# Antibody substitutions against a YbjN domain-containing protein

The target is a YbjN domain-containing protein from Bacteroidota.

Target sequence: MDLNELMKKYADHIGGQYTQYDPDHSIIIIPVSGGRFQTVLGTVKKNELYNRKLIVLHSKVCSSSTSIDYKMLLEQTAFFNYCRFVIDQNYLQIEAVAAVDTLSEDTIKEMLQEVANLADQYEMKLTGSDIH

Starting Fv, with heavy chain (HC) and light chain (LC) each numbered sequentially: VH: EVQLVQSGAEVKKPGSSVKVSCKASGYTFFAYFTSWVRQAPGQGLEWMGVIVPNGSAINYAQKFQGRVTITADESTSTAYMELSSLRSEDTAVYYCARQDLEDPTYLQYWGQGTLVTVSS VL: NFMLTQPHSVSESPGKTVTISCTRSSGNIRLVPVQWYQQRPGSAPTTVIYENSKRPSGVPDRFSGSIDSSSNSASLTISGLKTEDEADYYCQSSEWIHSPLVFGGGTKLTVL

A model of the two together, with the target as the first chain:
């Protein structure tokens, strides 16, 4: 089954939304706890080092800032199954990457859900703590 | 070219409802969040709510909860905002705006606005 | 919930520099981007600054945006002030990345 079809099927099943807006880019809206939603961006790109297609899934957490304890975030990453923190284009993000040709249906579902859950969780922790 | 074209001005009586449309063109409508913002005469901008077009992600500002319904029609690339139980205080220009993908807090493109006048 | 507080009005002469402040009442202003919109009478808002300091294409570089974490505020600075800059200006941010969105009360800029 095509990877885009798998992602659309999963998003529809969980009450979210999958939209492909050009050949290499998609948006997946994933319900998370508390009646919130998280946007996961999907990018298909060629891995030049190993000549393979990769799927890159990422979701924004917050703006990057010197006030963030990045050491603590790196320590937290040890407990993730598929994901890591990245800083890209002035945003702290949750990211997961896999080779398209080796990716099982169960793994892509787990990756999508973990990206969305972690992005929501750390967004709430980092921006919500400043409310207090 | 991205465009948001809104329905025309309306005059309504207190207690009635209004439904404003916002037709999108030049982009993949269902990829983007659409927000609704209003502005009473001589007043500032006020966010009302947001929708992802299939209706699976909708948030309303607390002030409007229970009176506003935001919907979308995939086949026509059109968002709608319906406000019920209208009062004179609801007289305002109503805007739709498309949020940016790269910065989802950014209202990048705006409709031209729809004046809704509530008078007896 | 938080508020964005702007001065009601500011005025300055052509050619001078004006700064409009936008103070966030709670939450760290640096963690969620700030936008600035210009609105002339009878028109929809248009963007002059997004993501704290970036300008859309067509906005002159005399418009600039900045963040001050110590005062928990954003600023819009307009140098080389022109009479066409006379407008209402709104800052905007949010609780978190996806929603809810919050506007400042707006600042009327008068160019004398």

All structures and binding effects here are computed, and none is an experimental finding.

## The HC loops and LC CDR1

The first mutant pairs HC Ala57→Phe with LC Arg30→Asp. The alanine rests against target Phe37, the arginine against target Ser65. For this pair, predicted binding improves greatly. HC Phe57 reaches target Arg36 as well as Phe37, and LC Asp30 hydrogen-bonds to target Ser65. Broader aromatic packing and the new polar bond could each contribute. Both substitutions are carried forward.

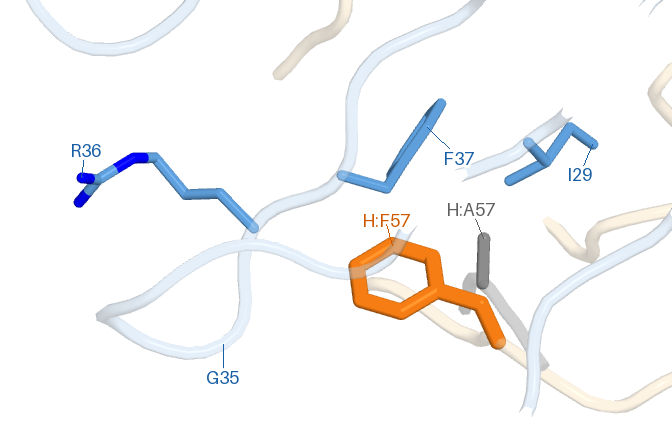
HC Ala57→Phe beside target Arg36 and Phe37, with the old side chain gray, the new one orange and target residues blue. These views use one predicted model apiece and draw its polar contacts as dashes; the description keeps to bonds found in a majority of the models.

Next come HC Asp103→Thr and LC Leu31→Tyr. The aspartate grazes target Lys60 and Tyr91; the leucine nestles among target Cys62, Ile68 and Thr127, pairing backbones with Ser63. On a quick pass, the mutant seems to hurt predicted binding badly. It cannot be placed reliably, so its contacts are unknown. Tyrosine may be too large for the leucine's niche.

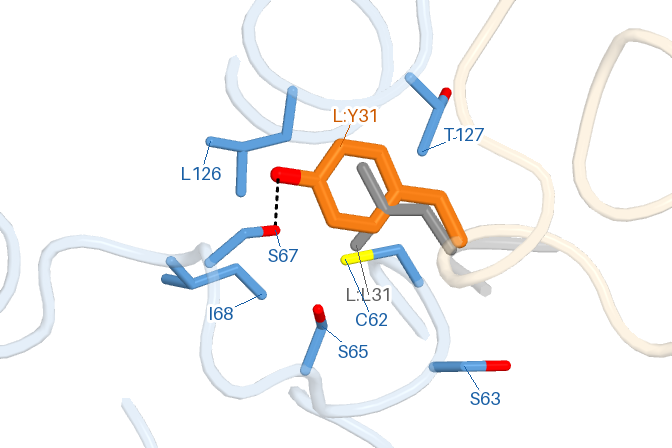
LC Leu31→Tyr among target Cys62, Ser63, Ile68 and Thr127.

HC Asn54→Ser and HC Phe57→Glu replace, respectively, a hydrogen-bond partner of target Gln17 and the ring against target Arg36 and Phe37. This mutant is annotated as lowering predicted affinity. Serine keeps a bond to Gln17, though the backbone bond goes, and glutamate retains only Phe37. A carboxylate probably suits that aromatic neighbor poorly, but either substitution could be responsible.

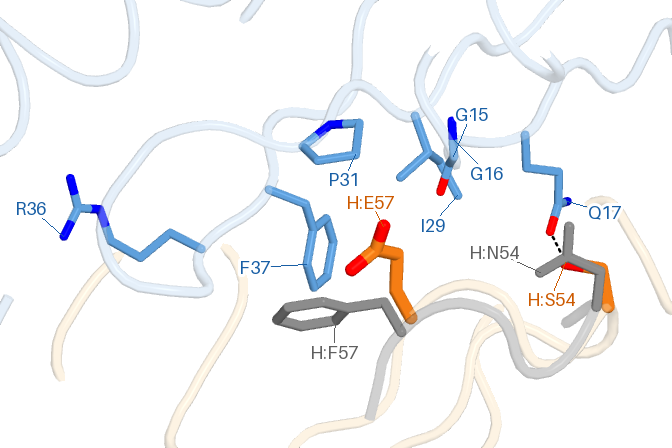
HC Asn54→Ser and Phe57→Glu near target Gln17, Arg36 and Phe37.

## Along the target's strands

HC Leu101→Asn alters a side chain lying against target Ile27. When it is introduced into the best design so far, modelled binding declines sharply. Asparagine only skims target Tyr21 and Ile27, and LC CDR3 loses packing against target Arg36 and Gln38. A polar amide likely cannot replace leucine's hydrophobic fit.

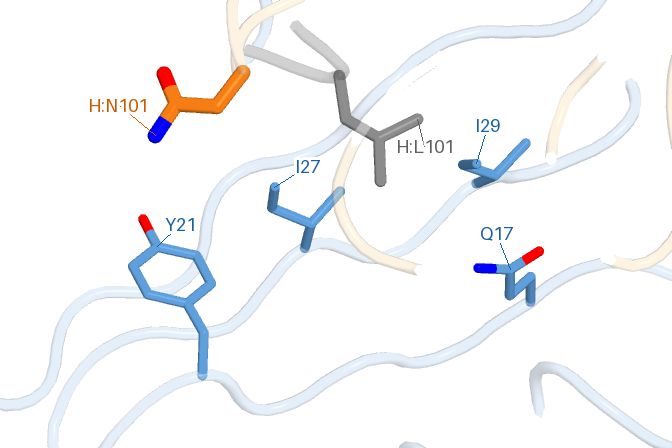
HC Leu101→Asn near target Tyr21, Ile27 and Ile29.

HC Pro53→Ile changes a residue just brushing target Gln17. The computed verdict is inconsequential. Isoleucine finds no lasting contact, suggesting that this side chain lies outside the working interface.

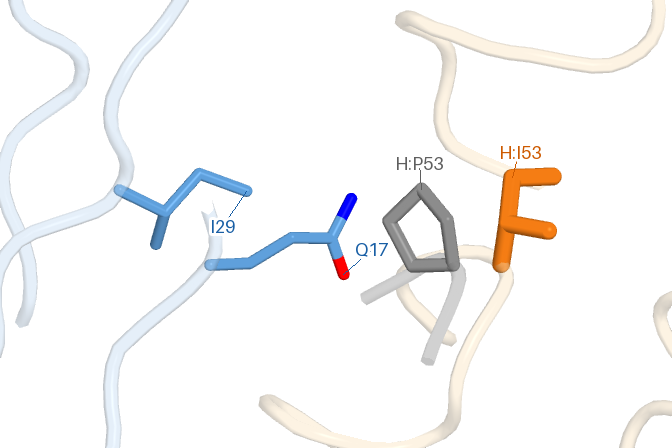
HC Pro53→Ile near target Gln17 and Ile29.

HC Ala31→Leu and HC Phe57→Trp enlarge an alanine at the edge of target Thr19 and the ring beside target Arg36 and Phe37. With both, the predicted association seems to hold. Leucine meets target Thr19 and Tyr21, while tryptophan keeps Phe37 but loses Arg36. Gain and loss may cancel, and neither substitution is kept.

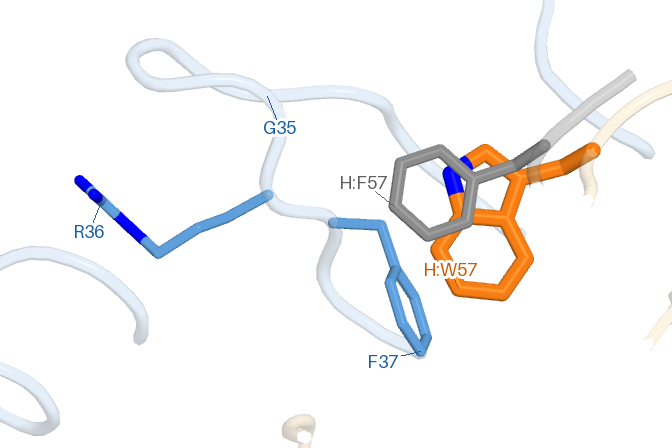
HC Phe57→Trp beside target Gly35, Arg36 and Phe37.

## LC CDR3 and the CDR1 loops

LC Trp96→Gly removes an indole touching target Arg36, Glu123 and Met124. On the matter of this substitution, predicted binding improves. Glycine itself hardly meets the target, but neighboring LC Glu95 gains a backbone hydrogen bond to target Thr127 and contact with Gly128. Shedding bulk may let the loop settle against the end of the target helix. The glycine is carried forward.

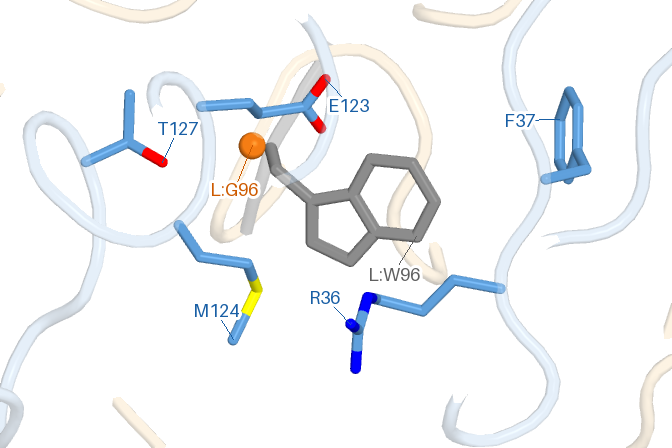
LC Trp96→Gly near target Arg36, Glu123, Met124 and Thr127.

HC Phe30→Thr comes with LC Gly96→Ser. The phenylalanine leans on target Thr19 and bonds through its backbone to Gln17; the glycine lies just off target Glu123 and Thr127. At a glance, the pair seems binding-neutral in the model and is not kept. Threonine's backbone bonds to both Gln17 and Thr19. Serine hydrogen-bonds to Glu123, but LC Glu95 loses its recent contacts, perhaps an even trade.

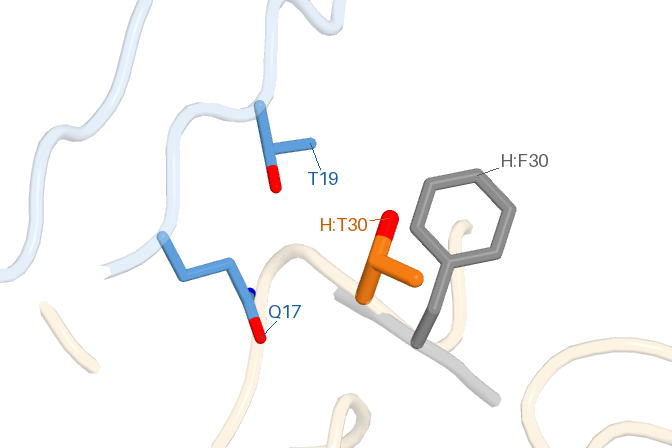
HC Phe30→Thr beside target Gln17 and Thr19.

HC Phe33→Trp and LC Val32→Ser change residues resting on target Phe37 and Thr127, respectively. The prediction marks this mutant as strongly affinity-lowering. Both new side chains make only glancing contact, and HC Ser56 and Leu101 lose hydrogen bonds to the target. The larger ring may displace the heavy-chain loops, although the serine could also matter.

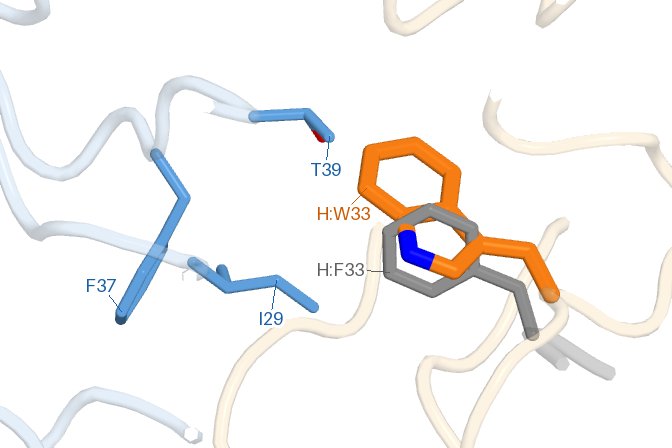
HC Phe33→Trp near target Ile29, Phe37 and Thr39.

## The CDR3 loops and the edge at target Gln17

HC Glu102→Trp replaces an acidic side chain touching target Leu41. When it enters the best design so far, computed binding improves. Tryptophan spreads across target Tyr21, Thr39, Leu41, His58, Ser59, Lys60 and Gln93, with a backbone hydrogen bond to Lys60. HC Asp100 also gains a bond to target Tyr21. The broad indole probably covers strand surface that glutamate leaves open, and it is carried forward.

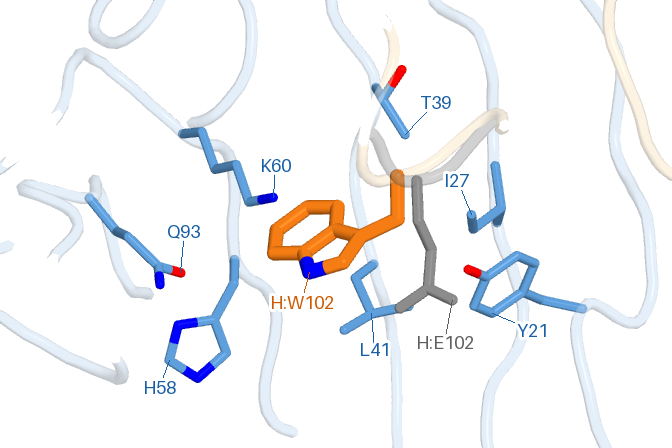
HC Glu102→Trp among target Tyr21, Thr39, Leu41, His58 and Lys60.

HC Asn54→Gly is combined with LC Ile97→Leu. The asparagine bonds to target Gln17; the isoleucine contacts target Lys60, Cys62 and Tyr91. The modelled effect is inconsequential, and neither is kept. Glycine largely releases Gln17, while leucine preserves the isoleucine's partners and adds target Val61. Either aliphatic shape apparently fits.

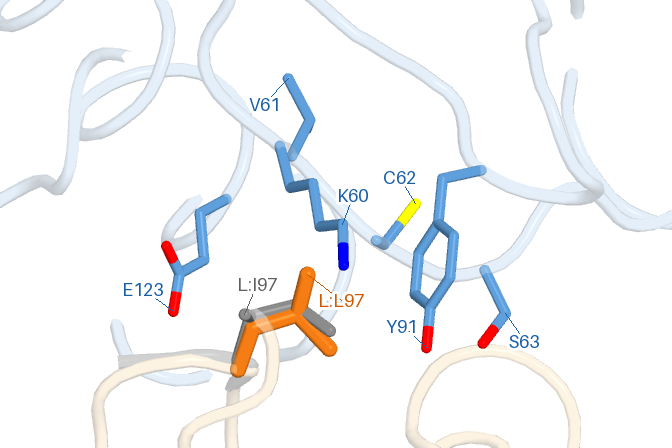
LC Ile97→Leu beside target Lys60, Val61, Cys62 and Tyr91.

HC Pro53→Gln revisits the proline at the fringe of target Gln17. With glutamine, the computed association seems to hold. It makes little more contact than isoleucine does, again suggesting a peripheral position. Proline stays.

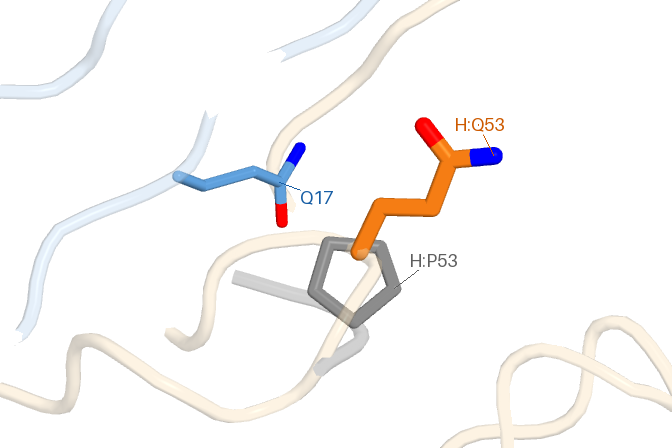
HC Pro53→Gln near target Gln17.

LC Glu95→Gln neutralizes a residue whose backbone bonds to target Thr127 and whose side chain bonds to the backbone of target Ser129. Here, predicted binding is unaffected. Glutamine keeps the backbone bond, redirects its side-chain bond to the Thr127 backbone and touches Ser129. The charge appears dispensable, though glutamate stays.

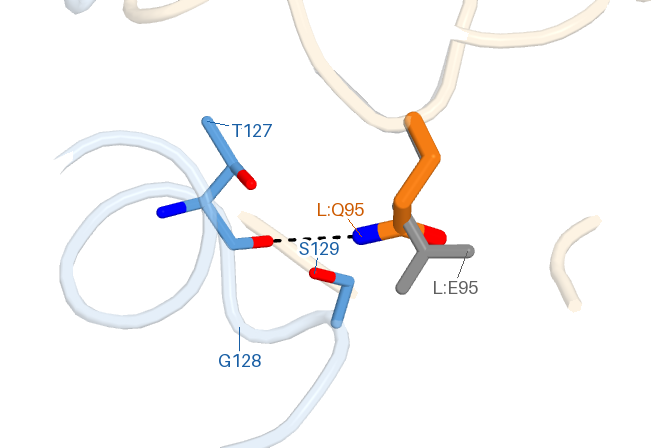
LC Glu95→Gln beside target Thr127, Gly128 and Ser129.

HC Phe30→Leu and HC Asn54→Tyr alter residues that both bond to target Gln17, the former also touching Thr19. On a quick pass, the pair seems neutral for predicted binding and is set aside. Both hydrogen bonds disappear, but tyrosine lies against Gln17 and HC Ser56 now bonds to it, which may compensate.

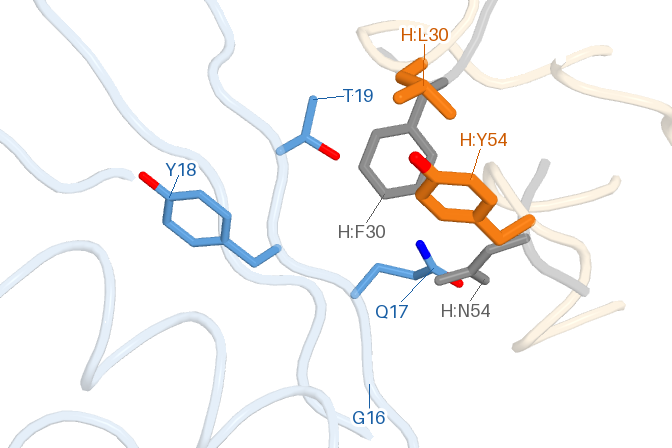
HC Phe30→Leu and Asn54→Tyr near target Gly16, Gln17 and Thr19.

## Around target Lys60 and Ser63

LC Val32→Ala trims a side chain contacting target Thr127. The mutant is annotated as preserving predicted affinity and is not adopted. Alanine gives up Thr127 and only brushes target Ser63. Valine's packing thus seems optional, which points toward HC Trp33 as the earlier problem without clearing LC Ser32.

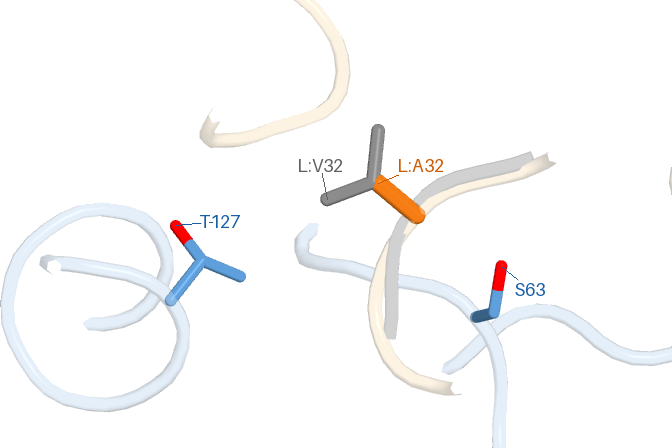
LC Val32→Ala near target Ser63 and Thr127.

HC Trp102→Ile and LC Glu51→Trp replace the indole spanning the target's strands and a glutamate bonded to target Tyr91. When they are introduced into the best design so far, expected binding declines steeply. Isoleucine keeps the backbone bond to target Lys60 but lies against Ile27 alone, and HC Asp100 loses target Tyr21. LC Trp51 still bonds to target Tyr91 and adds packing there and on Asn90. Lost coverage at HC 102 is the likelier cause, though it is not isolated.

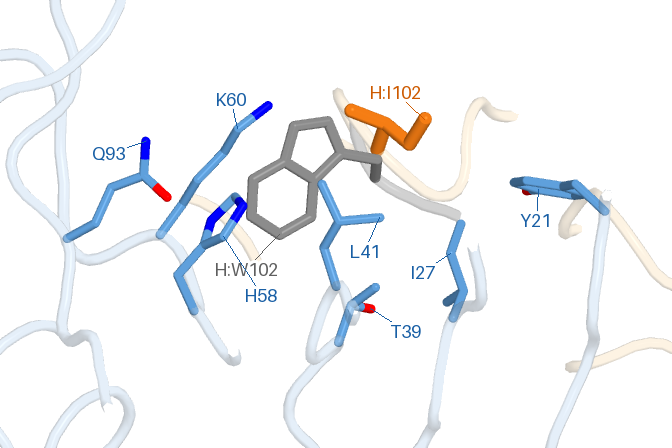
HC Trp102→Ile among target Tyr21, Ile27, Leu41 and Lys60.

HC Phe30→Leu is now paired with HC Asp103→Val. The phenylalanine contacts target Gln17 and Thr19, and in this background the aspartate forms a salt bridge with target Lys60. The computed verdict is inconsequential, and neither is kept. Leucine's backbone bonds to Gln17 and Thr19, while valine scarcely reaches Lys60. The bridge appears expendable, making LC Tyr31 the stronger suspect in the earlier mutant containing HC Thr103.

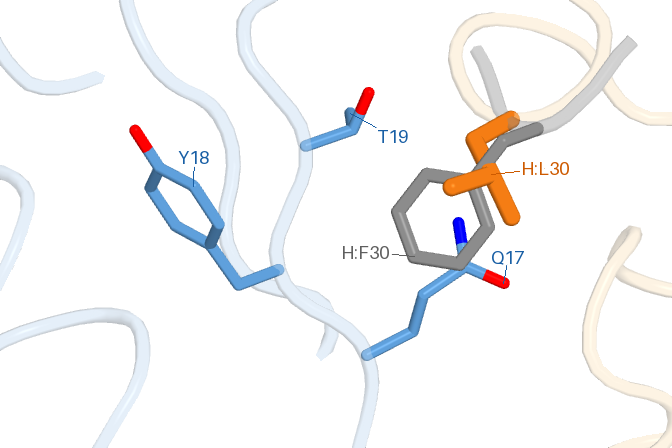
HC Phe30→Leu beside target Gln17, Tyr18 and Thr19.

## The whole interface

The best design overall carries HC Ala57→Phe, HC Glu102→Trp, LC Arg30→Asp and LC Trp96→Gly. Its interface is confidently modelled, and it is predicted to bind far better than the start.

Final sequence: VH: EVQLVQSGAEVKKPGSSVKVSCKASGYTFFAYFTSWVRQAPGQGLEWMGVIVPNGSFINYAQKFQGRVTITADESTSTAYMELSSLRSEDTAVYYCARQDLWDPTYLQYWGQGTLVTVSS VL: NFMLTQPHSVSESPGKTVTISCTRSSGNIDLVPVQWYQQRPGSAPTTVIYENSKRPSGVPDRFSGSIDSSSNSASLTISGLKTEDEADYYCQSSEGIHSPLVFGGGTKLTVL

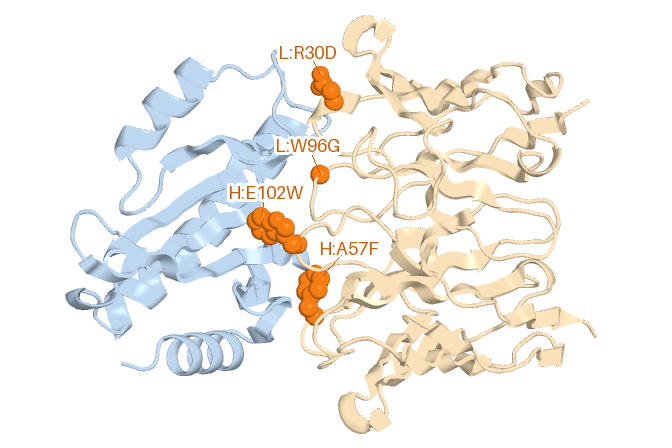
The final complex, with the target pale blue, the binder pale orange and side chains that differ from the start as orange spheres.

The predictions favor hydrophobic coverage of the target's strands by HC CDR3: leucine at HC 101 against target Ile27, and tryptophan at HC 102 reaching from target Tyr21 to Lys60. They also favor a small residue at LC 96, beside the target helix. Single substitutions support all three preferences. Paired substitutions suggest, less firmly, an aromatic ring at HC 57 against target Phe37, aspartate at LC 30 for target Ser65, and keeping LC Leu31 and HC Phe33.

HC 30, 53, 54 and 103 and LC 32, 95 and 97 each accept some change with little predicted effect. The clearest thing to avoid is a polar residue such as asparagine at HC 101. Shrinking HC Trp102, restoring bulk at LC 96, enlarging LC Leu31 or HC Phe33, and placing an acid at HC 57 also look unfavorable in the models.